The target is a glutaredoxin from Alphaproteobacteria, and the site of interest is a surface where a strand, a loop and neighbouring helices meet. The target's sequence is: MTDIKTAIKDLITTNDVVVYMRGTPNAPRCGFSATVVEIMKRVGAPYTAVNADENHDHWEALAEINDWPTMPQIFVKGEFIGGCDILREMYQSGELEQLLHDKGVTHTHGGHDHGHGGGCCGGH

The binder is a nanobody, and the series of variants starts from this sequence: QLQLVESGGGLVQAGGSMRLSCAASRPTRSYVLGWHRQAPGKQRELVAKIRHIIEDYADSVKGRFTISRDNTKNTVYLQMNSLKVEDTAVYYCAAESLRTRTLYWGQGTQVTVSS

Modelled complex:
Amino acid sequence: MTDIKTAIKDLITTNDVVVYMRGTPNAPRCGFSATVVEIMKRVGAPYTAVNADENHDHWEALAEINDWPTMPQIFVKGEFIGGCDILREMYQSGELEQLLHDKGVTHTHGGHDHGHGGGCCGGH
Amino acid sequence: QLQLVESGGGLVQAGGSMRLSCAASRPTRSYVLGWHRQAPGKQRELVAKIRHIIEDYADSVKGRFTISRDNTKNTVYLQMNSLKVEDTAVYYCAAESLRTRTLYWGQGTQVTVSS
Repeated sequence: MTDIKTAIKDLITTNDVVVYMRGTPNAPRCGFSATVVEIMKRVGAPYTAVNADENHDHWEALAEINDWPTMPQIFVKGEFIGGCDILREMYQSGELEQLLHDKGVTHTHGGHDHGHGGGCCGGH
Repeated sequence: QLQLVESGGGLVQAGGSMRLSCAASRPTRSYVLGWHRQAPGKQRELVAKIRHIIEDYADSVKGRFTISRDNTKNTVYLQMNSLKVEDTAVYYCAAESLRTRTLYWGQGTQVTVSS
């Protein structure tokens, strides 16, 4: 029985952006999760956050499904994007805004701020 | 260990079309998937790659070739249209892990375009 896989599929396909993270957007529990929250804020994209620390069944399933054992994990229109490092790379290159635009996802800012690196300080 | 198996190659007339497939032995959602080719006497070159929905193509194939993926079948495709004799090569499927950057290769499939 794969009830957890069905639940994950429902969540990531019925919400435009899903962010699995350590902690919550108001209280991220690791720097990688905090960095993802900041990136999403800068692009102005609404998202559904899942606290992976309180959803261990989701975490374990996602580690296997995506071959990705760590948090955060980001989904856009049901597509697994990666973790913090990939999202940051895409933000810095403008690819994140391009992806959101191509998928018809609401976002209020460009994927890139003034001054490279000045708007995102995470991952280290 | 990720294994990649190409199929769909063969002989085709110039101006014709052909579709290559590459089946992966594991889920591919966390990989950059791509196609490279090696013509006789030349070095292996990138033909196309796909990361999420972001597609990238060599200049020599833009507008003629299309990369796509089906994550439910762990498969990546290369649709090749308007084939030219210079497209003759062994075509290799490639997968690069987004997490580890490990690069995996298939054994290749021959595409021969006759005039």

On the target, the site takes in the strand from Glu79 to Gly82, the loop carrying Asp67, Trp68 and Pro69, and helical residues including Asn66, Glu89, Glu95, Leu99 and Asp102. Numbering runs sequentially along each chain. All structures and binding effects here are model predictions, which experiments might not reproduce. Each variant is made from the best design so far, called the template, and is compared with it.

With serine in place of Arg101 in CDR3, the target is predicted to be engaged worse than by the template. The change removes a long, positively charged side chain, but neither design can be placed reliably on the target, so no contact explains the result.

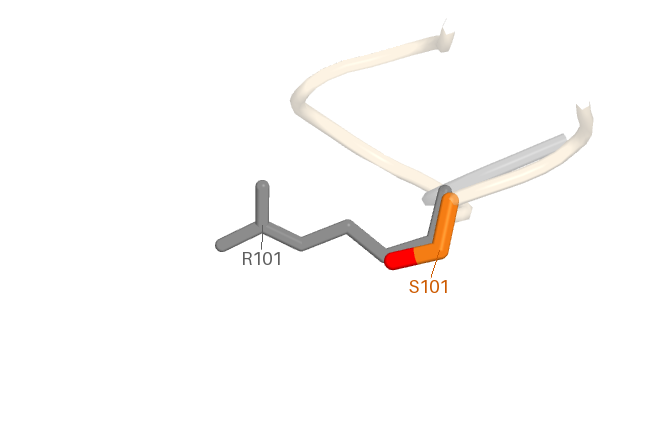
Serine in place of Arg101, with the old side chain in gray overlaid on the new in orange; target residues, blue in close-ups, are too distant to appear. Here and below, any dashes link polar atoms that lie close in one sampled model; some don't hold up in repeat predictions, and the text doesn't count them.

Incorporating threonine in place of Tyr31 in CDR1 is expected to reduce affinity. Threonine keeps a hydroxyl group but lacks the ring and reach of tyrosine. Both binding modes are again uncertain, leaving the cause open, and the starting design remains the template.

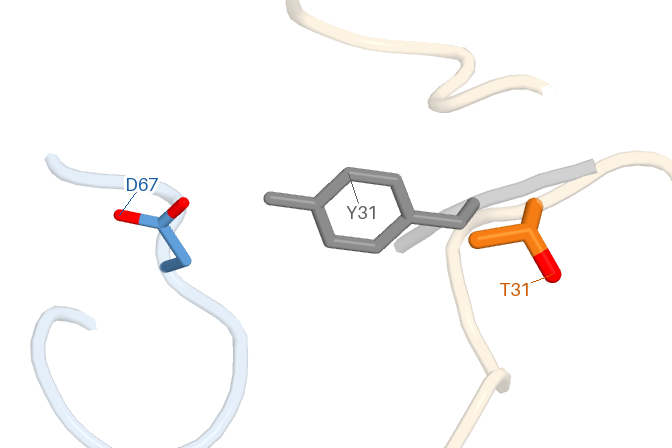
Threonine in place of Tyr31, with target Asp67.

Next to the template, the variant with proline in place of Arg29 in CDR1 and phenylalanine in place of Ile54 in CDR2 is predicted to bind far better. A well-defined complex now appears, with Pro29 resting against the target's Asn66 and Phe80, and Phe54 against its Glu95 and Gln98. Proline may stiffen the loop, and phenylalanine may cover more of the helix than isoleucine can. This variant cannot separate their contributions, and both changes are carried forward.

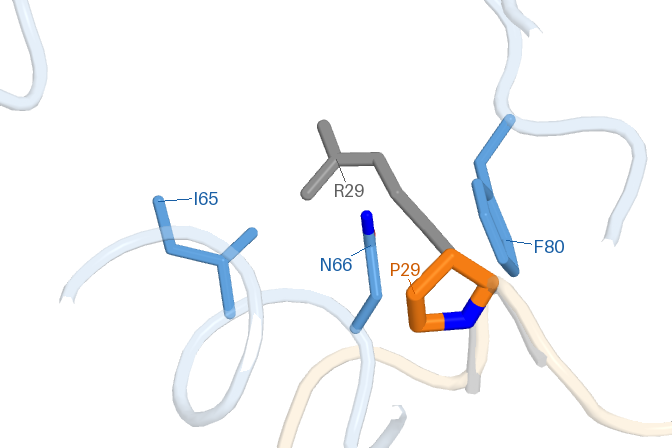
Proline in place of Arg29, with target Ile65, Asn66 and Phe80.

For tyrosine in place of His52 in CDR2 together with serine in place of Arg99 in CDR3, the computed binding verdict is strongly unfavorable. In the template, His52 lies against target Glu79 and Ile81 and hydrogen-bonds to the former. Arg99 forms a salt bridge with target Asp67, bonds to its backbone, and lies along Trp68 and Pro69. The variant has no dependable placement. Tyrosine may be too bulky or serine too short, and neither is kept.

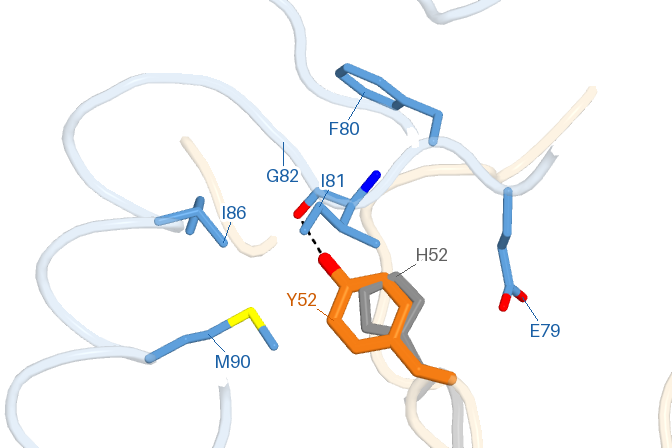
Tyrosine in place of His52, with target Glu79 to Gly82, Ile86 and Met90.

With isoleucine in place of Arg51 and histidine in place of Ile53, both in CDR2, modelled engagement of the target is far worse than the template's. Beforehand, Arg51 pairs with target Glu95, and Ile53 sits against target Leu99 and Asp102. Afterwards the binding mode is unresolved. Isoleucine cannot form a salt bridge, but this pair alone does not show which change is responsible.

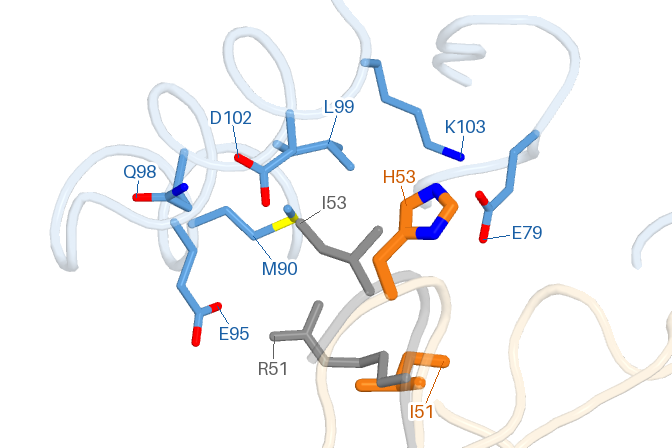
Isoleucine in place of Arg51 and histidine in place of Ile53, overlaid on the earlier complex near target Glu95, Leu99 and Asp102.

Incorporating asparagine in place of Arg26 and tyrosine in place of Ser30, both in CDR1, is predicted to reduce affinity sharply. Arg26 only grazes target Asp67, whereas Ser30 hydrogen-bonds to the backbone of target Asn66 and nestles against Trp68 and Phe80. No reliable complex emerges for the variant. A large ring could crowd that space, though the change at position 26 may also contribute.

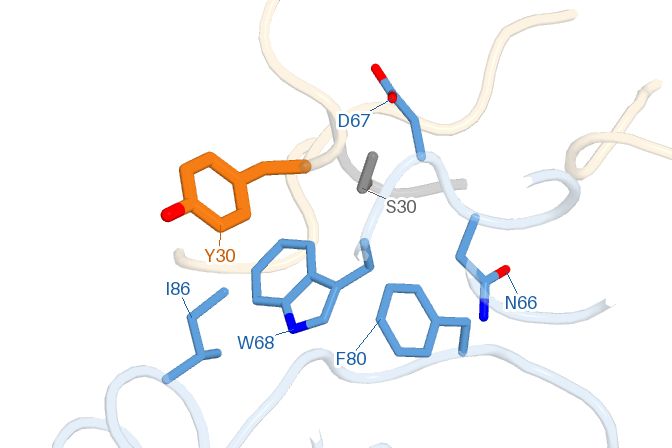
Tyrosine in place of Ser30, with target Asn66, Asp67, Trp68 and Phe80.

Next to the template, the variant with only histidine in place of Ile53 is predicted to bind better. His53 keeps the contact with target Leu99 and adds a hydrogen bond to Asp102, so a polar ring appears to suit this boundary between nonpolar and acidic surface. Binder Arg26 gains hydrogen bonds to the backbone of target Glu64 and Ile65, while His52 loses its bond to target Glu79. This variant becomes the template, and it implicates position 51 in the earlier paired loss.

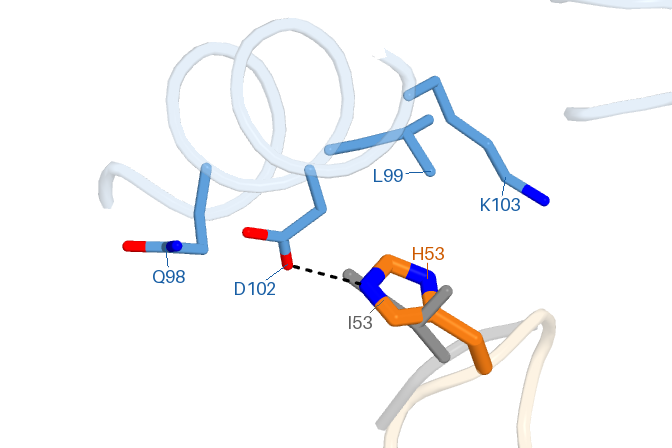
Histidine in place of Ile53, with target Gln98, Leu99, Asp102 and Lys103.

For lysine in place of Tyr31 with asparagine in place of His52, the predicted verdict is strongly unfavorable. In the template, Tyr31 hydrogen-bonds to target Asp67, while His52 contacts target Glu79 and Ile81 and bonds to the latter's backbone. Both rings are removed and the variant's placement becomes uncertain, so the loss cannot be assigned to either change.

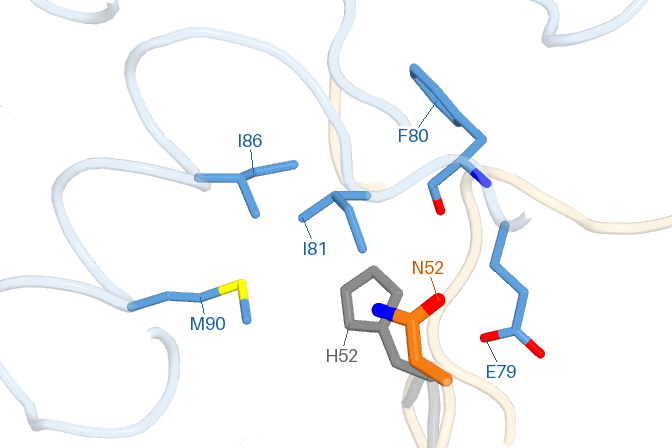
Asparagine in place of His52, with target Glu79, Phe80, Ile81, Ile86 and Met90.

With serine in place of Arg51, the target is expected to be engaged far worse than by the template. Serine cannot reproduce the salt bridge to target Glu95, and the complex is no longer well defined. Together with the isoleucine variant, this suggests that the position needs arginine's reach and charged, hydrogen-bonding tip.

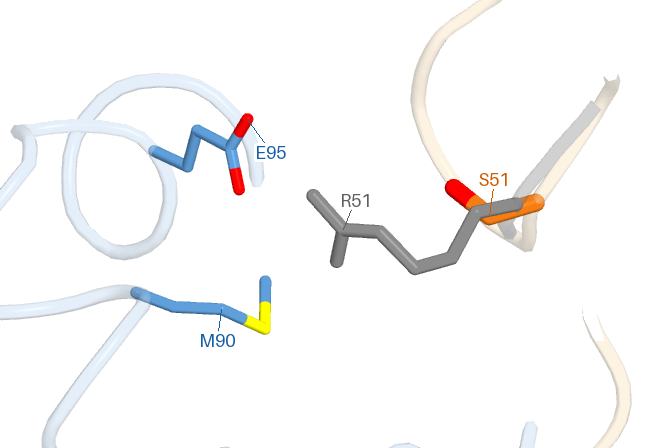
Serine in place of Arg51, overlaid on the earlier complex with target Met90 and Glu95.

Incorporating leucine in place of His52 is predicted to boost affinity greatly. Leu52 still lies against target Glu79 and Ile81 but gives up the bond to the Ile81 backbone. Binder Arg51 now bonds to that backbone and loses its salt bridge with target Glu95, which binder Phe54 also leaves. A medium-sized nonpolar side chain plausibly fits beside Ile81 better than histidine, asparagine or tyrosine, although the shift of Arg51 may also matter. Leu52 joins the template.

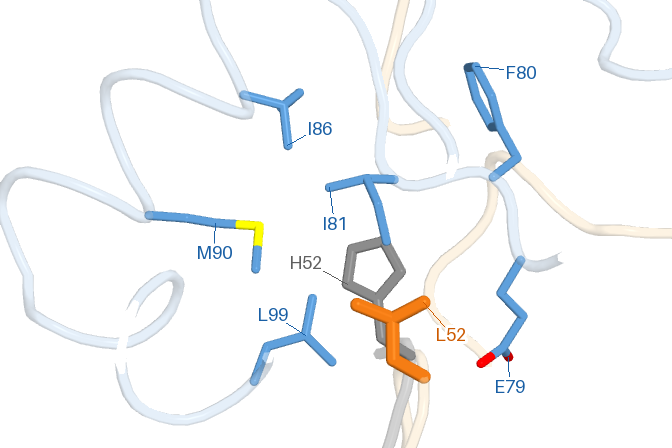
Leucine in place of His52, with target Glu79, Ile81, Ile86, Met90 and Leu99.

Next to this template, the variant with alanine in place of Arg99 is modelled as binding worse. Alanine still touches target Trp68 but loses Pro69, along with the salt bridge and backbone bond to Asp67. Binder Arg101 also loses its salt bridge with target Glu89. Renewed contact between Phe54 and target Glu95 apparently does not compensate.

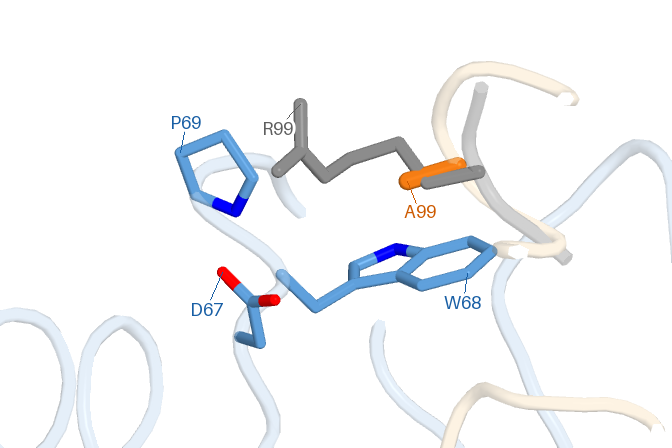
Alanine in place of Arg99, with target Asp67, Trp68 and Pro69.

For arginine in place of Pro29, which restores the starting residue, the computed verdict is unfavorable. Proline sits snugly against target Asn66 and Phe80, whereas arginine merely brushes them and Ile65. Binder Arg26 trades its bonds to the target's backbone for a salt bridge with target Asp67, and Leu52 leaves target Glu79. Proline thus seems to contribute in its own right, perhaps through its compact, rigid shape.

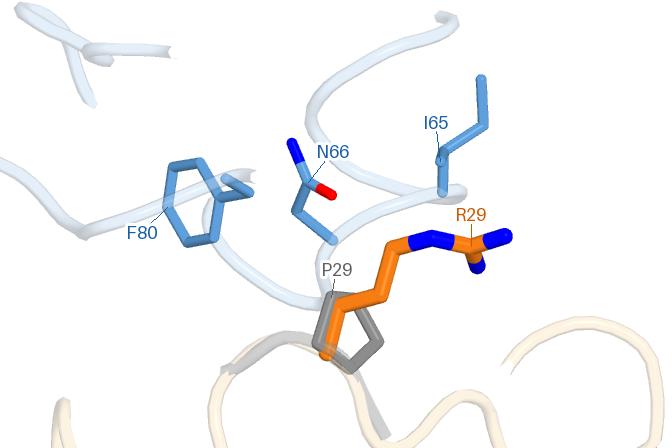
Arginine in place of Pro29, with target Ile65, Asn66 and Phe80.

With tryptophan in place of Ser30, predicted engagement is far worse than the template's. Serine bonds to the backbone of target Asn66 beside Trp68 and Phe80, while the variant finds no convincing arrangement. As with tyrosine, a lack of room is a plausible cause.

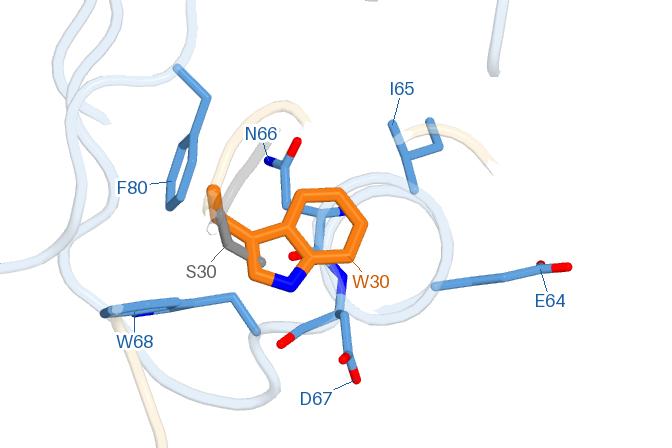
Tryptophan in place of Ser30, overlaid on the earlier complex with target Glu64 to Trp68 and Phe80.

Incorporating asparagine in place of Ser30 is expected to reduce affinity sharply. Asn30 retains contact with target Trp68 and Phe80 but loses the Asn66 backbone bond. Binder Arg26 loses its bonds to the target's backbone too, and Arg101 its salt bridge. Even a modestly larger polar side chain seems unable to match serine's geometry.

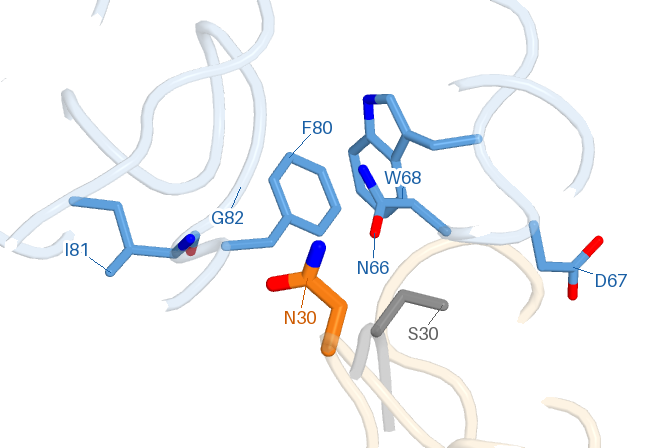
Asparagine in place of Ser30, with target Asn66 to Trp68 and Phe80 to Gly82.

Next to the template, the variant with valine in place of Arg99 is predicted to bind far worse. Like alanine, valine keeps target Trp68 but loses Asp67 and Pro69. Binder Arg26 pairs with Asp67 instead and releases target Ile65, His53 fits less closely against target Asp102, and Phe54 regains target Glu95. Both replacements suggest a need for length and positive charge, though the contacts do not explain valine's larger penalty.

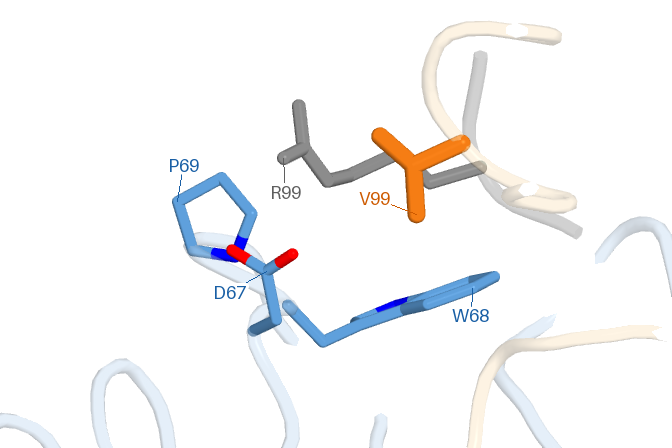
Valine in place of Arg99, with target Asp67, Trp68 and Pro69.

For leucine in place of Pro29 with aspartate in place of His53, the modelled verdict is unfavorable. Leu29 keeps target Phe80 but loses Asn66, and Asp53 exchanges target Leu99 and Asp102 for a salt bridge with Lys103. Binder Asn71 gains a hydrogen bond to target Glu79 and Phe54 regains target Glu95, while Arg101 loses target Glu89. The new contacts apparently fail to offset those lost, and neither change can be blamed alone.

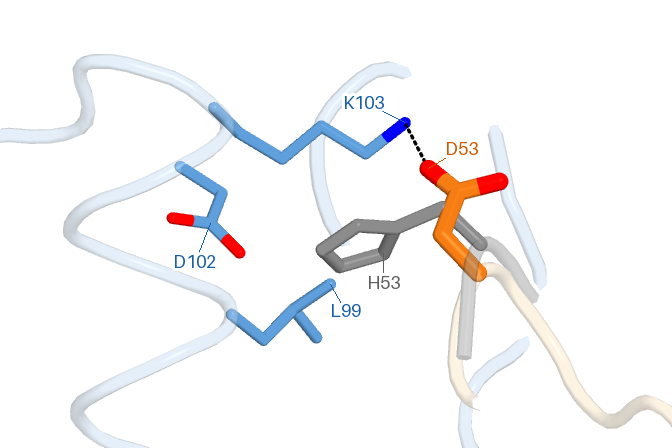
Aspartate in place of His53, with target Leu99, Asp102 and Lys103.

The best design overall carries Pro29, Leu52, His53 and Phe54. It has a confidently modelled interface and is predicted to bind far better than the start. Its sequence is: QLQLVESGGGLVQAGGSMRLSCAASRPTPSYVLGWHRQAPGKQRELVAKIRLHFEDYADSVKGRFTISRDNTKNTVYLQMNSLKVEDTAVYYCAAESLRTRTLYWGQGTQVTVSS

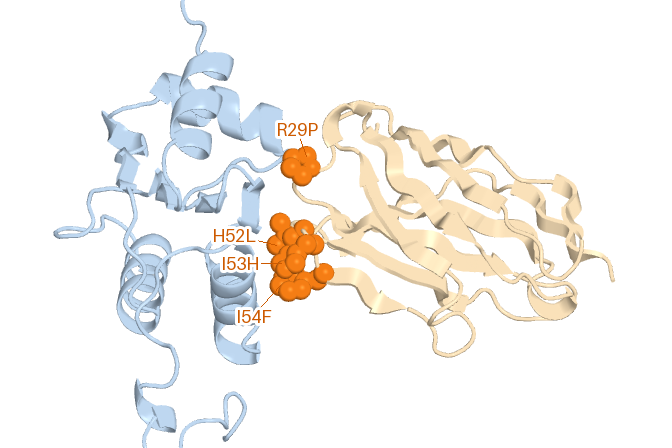
The final complex, with the target pale blue, the binder pale orange and side chains that differ from the start as orange spheres.

The predictions favor a binder that fits closely against the target's Trp68, Phe80 and Ile81 and offers hydrogen-bond donors and positive charges to the surrounding backbone and acids. In CDR1, this means compact proline at 29 and small, hydrogen-bonding serine at 30, supported by Arg26 and Tyr31. In CDR2, it means arginine at 51, nonpolar leucine at 52 and histidine at 53, while Phe54 contacts target Leu99 but is never tested alone. In CDR3, Arg99 and Arg101 pair with target Asp67 and Glu89. Binder Leu98, against target Trp68 and Ile86, and framework Arg69, paired with target Glu79, complete the interface but are not varied. The predictions disfavor enlarging Ser30, replacing Pro29 with arginine, or putting short, uncharged side chains at binder positions 51, 99 and 101.